# Editing a minibinder against a Pocillopora Apple domain-containing protein

The target is an Apple domain-containing protein from Pocillopora.

Target sequence: MRDHRMTLHPVIILFMLVFIANPSDQSCGQSKSSEMHFVLKGHAYNSSQVADYPSCLMTCVRETNCVSCNFNFMTRICDLNSKTKATEPGSFKAQDYSVYTEMLK

Starting binder: QNEDYKNTVRILSGGKLLYYDLKGDDKAIDKIPGLTDKQKELVKKAVKKIRKRIKENPDKKLYYLISLEDDKATIYEQGDKDDKDNKIKKFEV

Co-folded model of the target and the binder:
């Protein structure tokens, strides 16, 4: 097991980094934090209703083109996005009842 | 990377999505920061169930996520999008 000096902060909230300065603690070292009350607008190549937030994440995980997703807790609409906040910061908007999540691809 | 899907589980805890290697030592679960001891125990039980499901379905491409909420864990299982039976299944731990 490798060095954990690149701290992975367990408290969730806004931003988590897997450490793993090095090679392949990929099994436990990588993470992405979700961003509550935000969506990436205008880049969903697919939108569908799913049962819950983890189901939206699973749908995104299995699709190569899905690099991030939006989930609305009220409508249960899951948007599969082809872009991220980093590449389209002007499309990143506040929205009640929603969560934005990027995938590690 | 295709083979990594059979050997990789996502763990969702508190809005954080972690990757876990199913080929890894279960003691690596003890090193996951931010989980309580009970949550670590639930993840170990979930991983055992996931390994059993994979062994029972050797010809299927299956994706897994473990969702942790407080002292409860739920396994999400999904087949490939091209599979006839590709609905998400949920199993309580």
């Amino acid at each position: 097991m490798r060095d954990h000096r690149m701290t992975l902060h367990p408290v969730i909230i806004l931003f988590m980094l897997v450490f793993i300065a090095n090679p392949s603690d990929q099994s436990c070292g990588q993470s992405k934090s979700s961003e509550m009350h935000f969506v990436l607008k205008g880049h969903a190549y697919n939108s569908s209703q799913v049962a819950d937030y983890p189901s939206c994440l699973m749908t995104c995980v299995r699709e190569t083109n899905c690099v991030s997703c939006n989930f609305n807790f009220m409508t249960r609409i899951c948007d599969l996005n082809s872009k991220t906040k980093a590449t389209e910061p002007g499309s990143f908007k506040a929205q009640d009842y929603s969560v934005y999540t990027e995938m590690l691809k | 990377q295709n083979e990594d899907y059979k050997n990789t589980v996502r763990i969702l805890s508190g809005g954080k999505l972690l990757y876990y290697d199913l080929k890894g030592d279960d003691k690596a679960i003890d090193k996951i920061p931010g989980l309580t001891d009970k949550q670590k125990e639930l993840v170990k039980k979930a991983v055992k169930k996931i390994r059993k499901r994979i062994k029972e379905n050797p010809d299927k491409k299956l994706y897994y996520l473990i969702s942790l909420e407080d002292d409860k864990a739920t396994i999400y299982e999904q087949g490939d999008k091209d599979d006839k039976d590709n609905k998400i299944k949920k199993f309580e731990v």

Every structure and binding outcome here is predicted by computation, not measured.

## Q78I+K81V

Would Q78I+K81V make the binder better?

Result: Probably not; predicted binding looks far worse.

In the starting design, our first baseline, binder Gln78 on strand 4 rests against Met58 and Arg62 of the target's helix, and binder Lys81 reaches Arg62 from a loop. With both replaced by branched hydrophobic residues, the mutant cannot be placed reliably on the target. Either edit could be responsible.

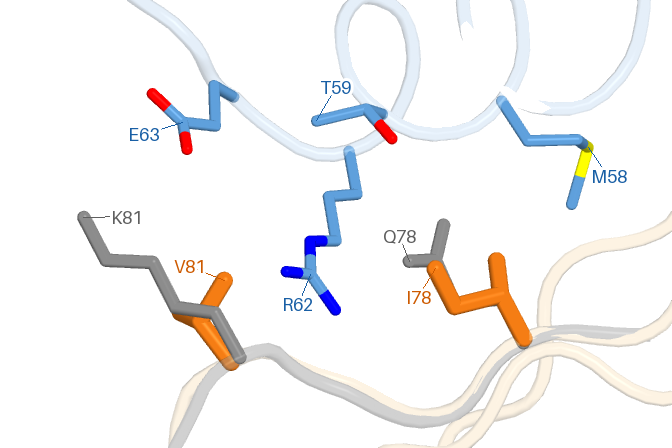
Q78I+K81V laid onto the baseline pose near target Met58 and Arg62, with old side chains in gray, new ones in orange and target residues in blue. These views use one predicted model apiece and draw its polar contacts as dashes; the text counts only contacts that most of the models share.

## Y63L+Y76D

Does Y63L+Y76D compromise binding?

Result: Yes, predicted binding is severely compromised.

Binder Tyr63 lies against target Arg62, while binder Tyr76 touches target Pro54 and hydrogen-bonds to Asp52. The mutant has no dependable binding arrangement. It loses both aromatic rings and may put a negative charge beside Asp52, though these effects cannot be separated.

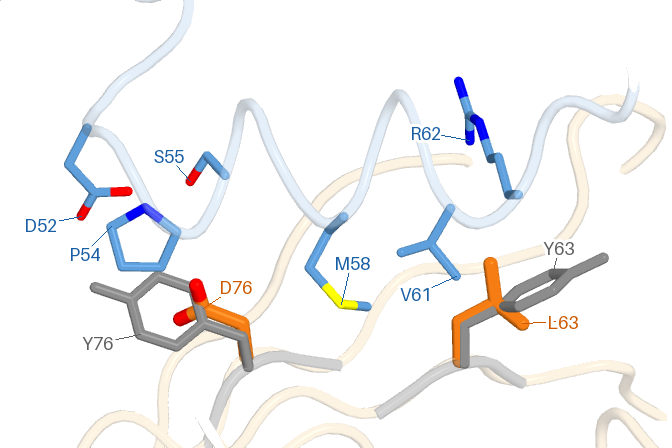
Y63L+Y76D laid onto the baseline pose, with target Asp52, Pro54 and Arg62.

## T8V+D21N

Does the T8V+D21N mutant retain, exceed or fall short of the baseline's binding?

Result: It exceeds it by a wide margin in the prediction.

Binder position 8 has no lasting target contact as threonine or valine. Neither does binder Asp21, but Asn21 meets target Ser27 and forms a backbone hydrogen bond with it, extending the pairing along binder strand 2. Binder Tyr20 also gains Ser27, Tyr19 settles against target Gln30, and Arg10 bonds to the backbone of target Leu104, while binder Leu18 leaves target Ser31.

Removing the charge at 21 may help the strands close together, but neither edit is tested alone. Both enter the baseline.

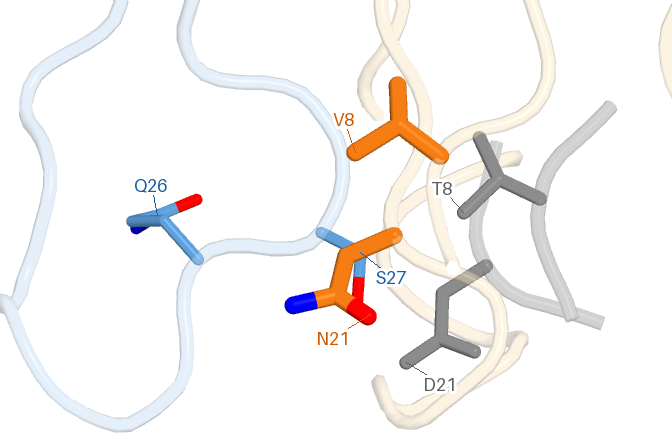
T8V+D21N, shown with target Gln26 and Ser27.

## R10I

What's the verdict on R10I?

Result: Favourable: predicted binding improves.

On strand 1, binder Arg10 contacts target Val61 and Met103 and hydrogen-bonds to Leu104. Ile10 gives up that bond and only grazes the other residues. However, binder Leu17 gains target Leu57 and Thr101, even as binder Tyr19 loses side-chain contact with target Gln30 and binder Ser67 leaves target Pro54.

A compact side chain that suits a strand may let its neighbours seat better on this hydrophobic patch. R10I is carried forward.

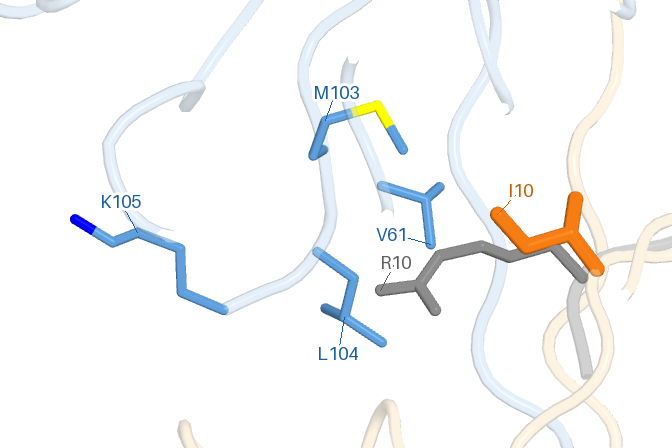
R10I beside target Val61, Met103 and Leu104.

## E77F

Would E77F improve the binder?

Result: Probably not; it is predicted to be much worse.

Binder position 77, on strand 4, only brushes target Met58 as either glutamate or phenylalanine. The losses fall nearby: binder Tyr76 leaves Met58, Lys81 leaves target Arg62, and the backbone of binder Asn86 loses its hydrogen bond to Arg62. The ring may disturb how this strand meets the helix, but its own contacts don't show how.

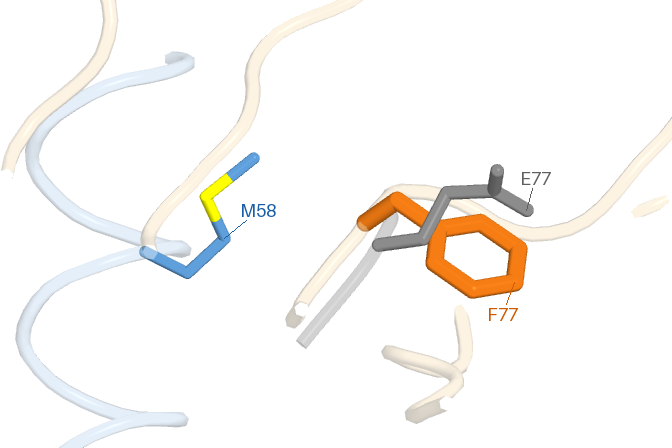
E77F next to target Met58.

## S67D+Y76Q

Is binding compromised by S67D+Y76Q?

Result: Yes, the prediction is for far weaker binding.

Binder Ser67, on strand 3, skims target Pro54, while binder Tyr76 spans target Asp52, Pro54 and Met58. No trustworthy complex emerges for the mutant. Glutamine can hydrogen-bond but lacks tyrosine's broad face, and aspartate brings a charge close to a nonpolar proline. Either could be costly.

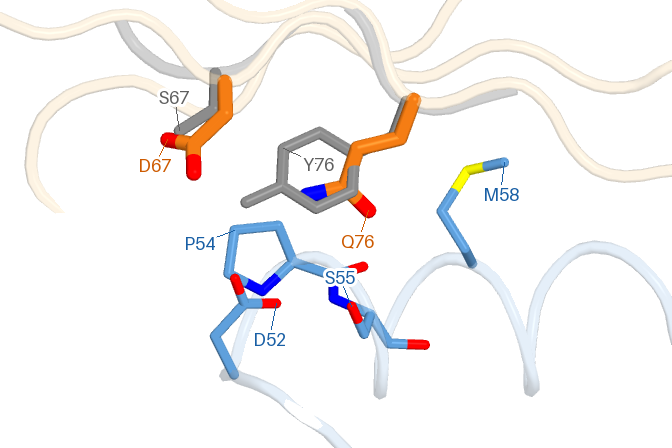
S67D+Y76Q laid onto the baseline pose near target Asp52, Pro54 and Met58.

## Y76H

Does Y76H match, beat or trail the baseline?

Result: It trails far behind in predicted binding.

Binder His76 keeps target Pro54 but loses Met58 and the hydrogen bond to Asp52. The binder moves, bringing its Ile10 onto target Val61 and breaking the bond from its Tyr19 to the backbone of target Leu104.

This edit isolates position 76, and a smaller aromatic ring proves a poor substitute. Tyrosine seems to suit the site because its ring covers nonpolar helix residues while its hydroxyl can reach the aspartate.

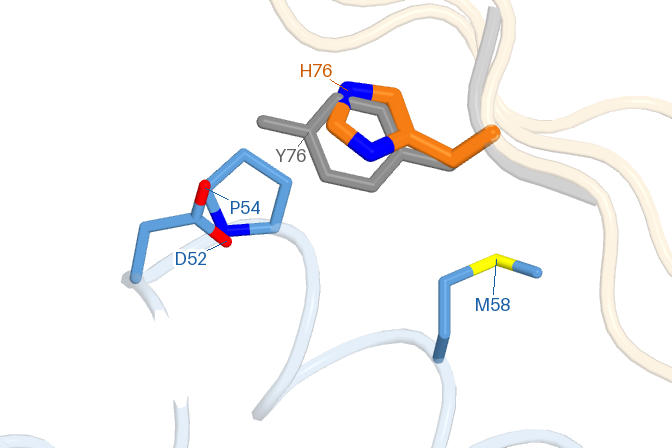
Y76H, with the old binder laid onto the new pose beside target Asp52, Pro54 and Met58.

## N21M

How does N21M fare?

Result: Unfavourably, with much weaker predicted binding.

Binder Asn21 sits against target Ser27, whereas Met21 finds no stable partner. The binder repositions, and backbone hydrogen bonds break further along: binder Gly15 to target Ser34, and binder Leu17 to target Lys32. Leu17 also loses target Leu57. A long, greasy side chain appears ill suited to this end of the strand pairing.

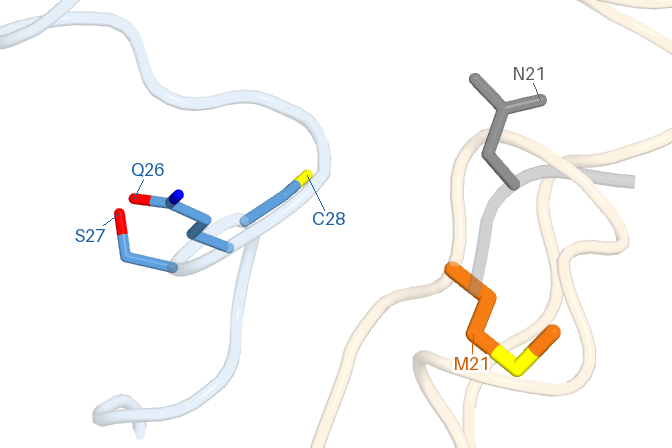
N21M near target Gln26, Ser27 and Cys28.

## L65V

Would L65V give a better binder?

Result: Probably not; the modelled binding looks far worse.

From strand 3, binder Leu65 nestles against target Leu57 and Met58. The shorter valine reaches only Met58, and the binder settles differently. Its Ser67 and Ile88 gain contact with the target helix, but its Tyr20, Tyr76 and Asn86 lose hold of target Cys28, Met58 and Arg62, respectively. Leucine's reach seems to help set the spacing between the proteins.

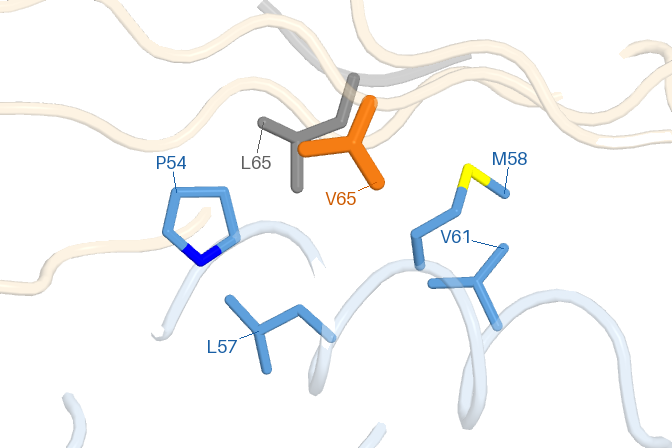
L65V facing target Pro54, Leu57, Met58 and Val61.

## L65M

Does L65M harm binding?

Result: Yes, predicted binding suffers badly.

Binder Met65 keeps target Leu57 and Met58 and adds Pro54, while binder Tyr76 loses Met58. The contacts alone don't explain so large a drop. Perhaps a flexible, unbranched chain fits less snugly than leucine, even though it touches more of the helix.

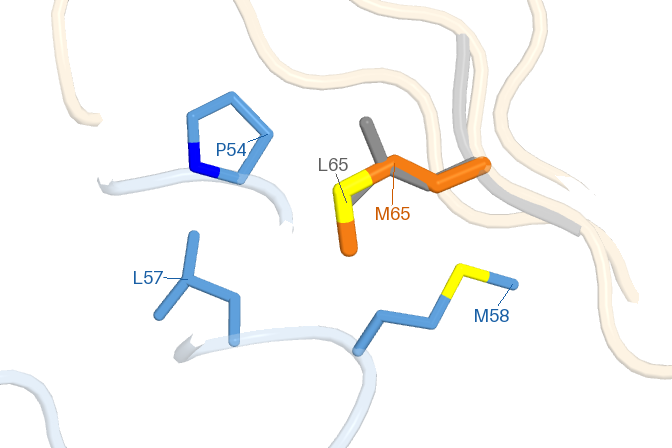
L65M, with the old binder laid onto the new pose at target Pro54, Leu57 and Met58.

## L65F

Does L65F retain, exceed or fall short of the baseline's binding?

Result: It is predicted to fall far short.

Replacing binder Leu65 with a rigid ring, where it meets target Leu57 and Met58, leaves no credible bound structure. Shorter, more flexible and bulkier hydrophobic residues have all done poorly here, suggesting that the site selects for shape as well as greasiness.

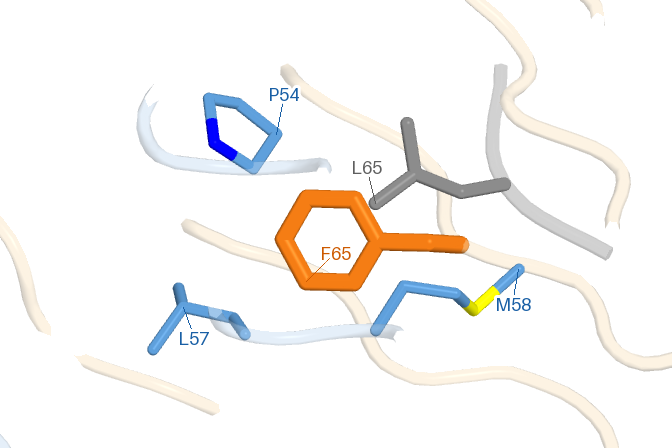
L65F with target Pro54, Leu57 and Met58.

## Q78V

What's the verdict on Q78V?

Result: Favourable, with stronger predicted binding.

Binder Val78 keeps glutamine's contacts with target Met58 and Arg62. Around it, binder Lys81 gains target Glu63 and binder Ile88 gains Met58. Valine is compact and favours strands, so it may let this region sit closer to the helix.

The similar isoleucine fared badly here, but it came with K81V, so that drop may reflect its extra bulk or the missing lysine. Q78V joins the baseline.

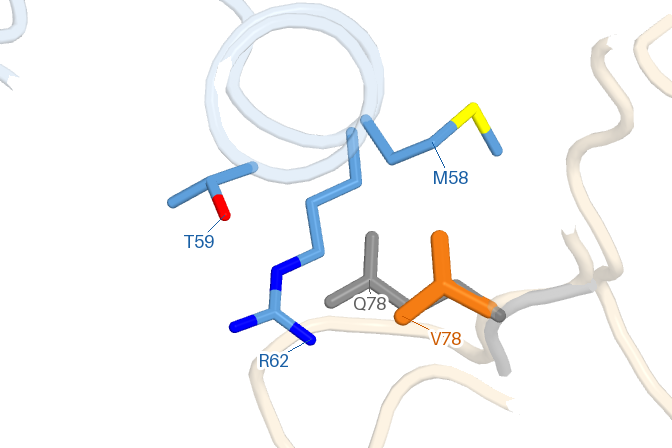
Q78V beside target Met58, Thr59 and Arg62.

## I10K+V78Y

Would I10K+V78Y make the binder better?

Result: Probably not; predicted binding falls steeply.

Binder Ile10 lightly touches target Val61 and Met103, and binder Val78 fits against target Met58 and Arg62. The mutant's placement is too uncertain to read contacts from. Lysine returns a long, charged chain to a hydrophobic patch, and tyrosine may crowd the helix, but the blame cannot be divided.

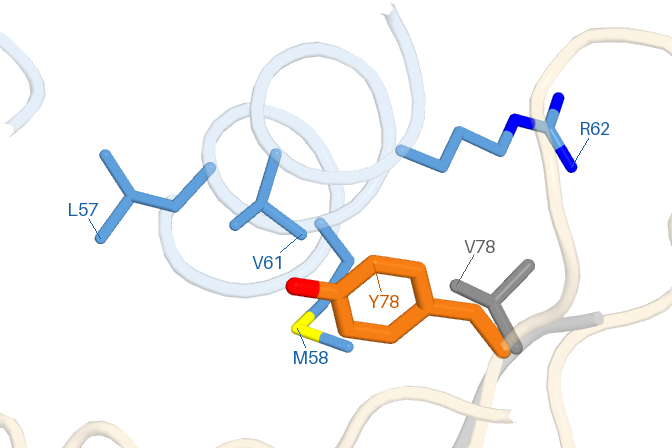
V78Y in the double mutant, laid onto the baseline pose near target Leu57, Met58, Val61 and Arg62.

## L65F with Val78 in place

Does L65F compromise binding now that the baseline carries Val78?

Result: Yes, the predicted loss is again large.

Binder Leu65 still lies against target Leu57 and Met58, and phenylalanine again yields no reliable complex. The smaller residue at binder position 78 apparently does not make room for the ring.

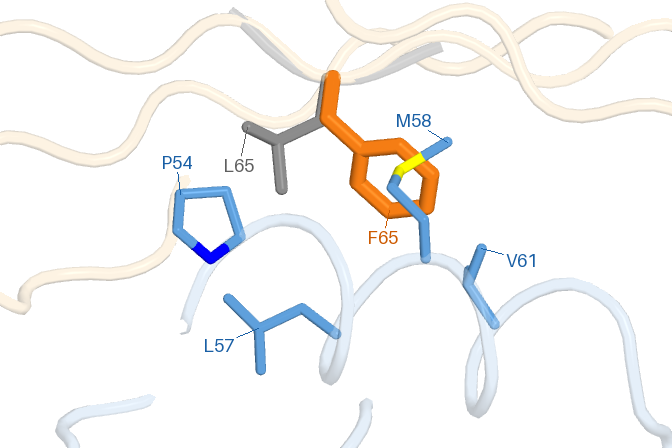
L65F laid onto the baseline pose among target Pro54, Leu57, Met58 and Val61.

## K16Q

Does K16Q keep, surpass or fall below the baseline's binding?

Result: It keeps it; predicted binding is about the same.

On strand 2, binder Lys16 makes glancing contact with target Ser31, Lys32 and Ser33. Gln16 leans on Ser33 and hydrogen-bonds to it. Such a bond may simply replace one to water, which would explain the lack of benefit. The baseline keeps Lys16.

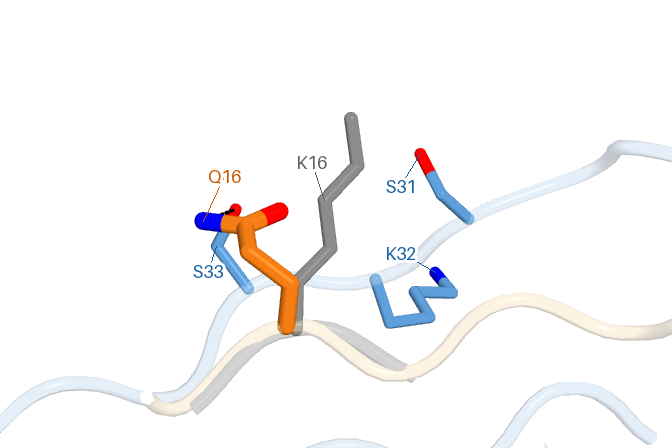
K16Q alongside target Ser31, Lys32 and Ser33.

## N21Y

What should we make of N21Y?

Result: Unfavourable, with far weaker binding expected.

In this baseline, binder Asn21 only just reaches target Ser27. Tyr21 lies against target Cys28 instead, and the binder moves. Its Leu12 loses target Tyr53, Pro54 and Leu57, while its Ile11 takes over Tyr53 and Leu57 and its Leu65 gains Pro54. As with methionine, a large residue at 21 seems to unsettle distant parts of the interface.

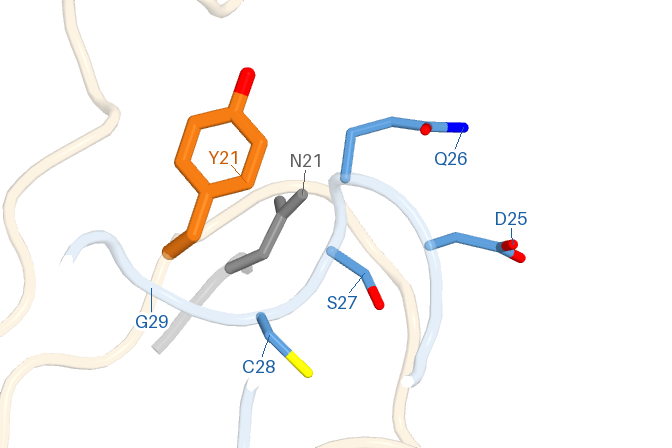
N21Y near target Ser27, Cys28 and Gly29.

## E3Q+Y19D

Would E3Q+Y19D help the binder?

Result: Probably not; it looks much worse in the prediction.

Binder position 3, in a loop, has no persistent target contact either way. Binder Tyr19 pairs its backbone with target Gln30, rests on Gln30 and Leu104, and hydrogen-bonds to the Leu104 backbone. Asp19 trades these for a hydrogen bond to target Ser31 and a salt bridge to Lys32.

The binder slips: its Leu65 gains target Pro54, but its Leu12, Gly15 and Leu17 lose contacts with target Leu57, Ser34 and Thr101, respectively. Y19D is the likelier cause, though it is not tested alone.

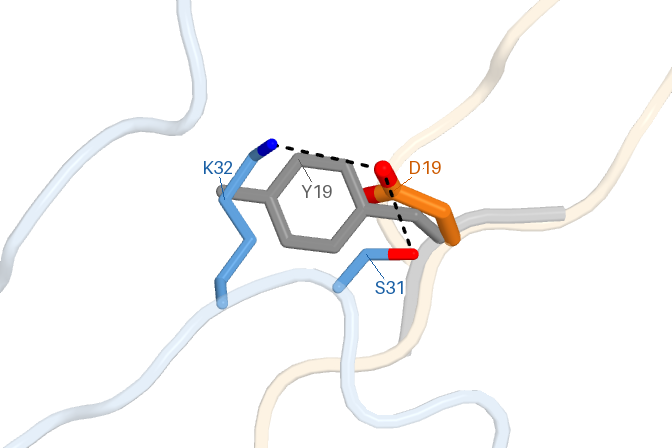
Y19D, with the old binder laid onto the new pose beside target Ser31 and Lys32.

## The design with T8V+R10I+D21N+Q78V

The best design overall carries these edits. It is predicted to bind far better than the starting binder, and its interface is modelled with confidence.

Final binder: QNEDYKNVVIILSGGKLLYYNLKGDDKAIDKIPGLTDKQKELVKKAVKKIRKRIKENPDKKLYYLISLEDDKATIYEVGDKDDKDNKIKKFEV

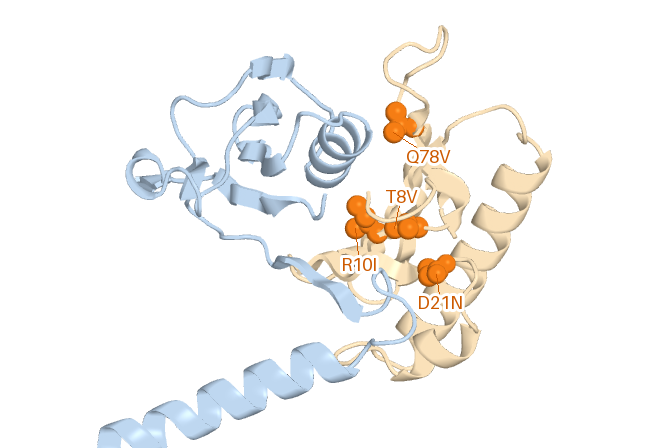
The final complex, with the target in pale blue, the binder in pale orange and side chains that differ from the start as orange spheres.

## What this target wants

The predictions favor a binder that grips both the target's strand and its helix. Along the strand, binder Gly15, Leu17 and Tyr19 form backbone hydrogen bonds with target Ser34, Lys32 and Gln30. The side chains of Leu17 and Tyr19 also cover target Thr101, Met103 and Leu104.

Against the helix, they favor hydrophobic residues of closely matched size. Binder Leu12 meets target Tyr53, Pro54 and Leu57, binder Leu65 meets Leu57 and Met58, and binder Val78 meets Met58 and Arg62. Tyrosine at binder position 76 supplies both a broad ring and a hydrogen bond to target Asp52. At the edges, binder Lys90 forms a salt bridge with Asp52, and binder Tyr63, Lys81 and Asn86 surround target Arg62, though none of these is tested alone. Near the interface, the predictions prefer isoleucine over arginine at binder position 10 and a small, neutral asparagine at 21.

They argue against swapping Leu65 even for another hydrophobic residue, shrinking Tyr76, or adding bulk at 21 or 77, and probably against giving up Tyr19. A new hydrogen bond or salt bridge is no promise of stronger predicted binding, and it matters most whether the rest of the interface stays seated.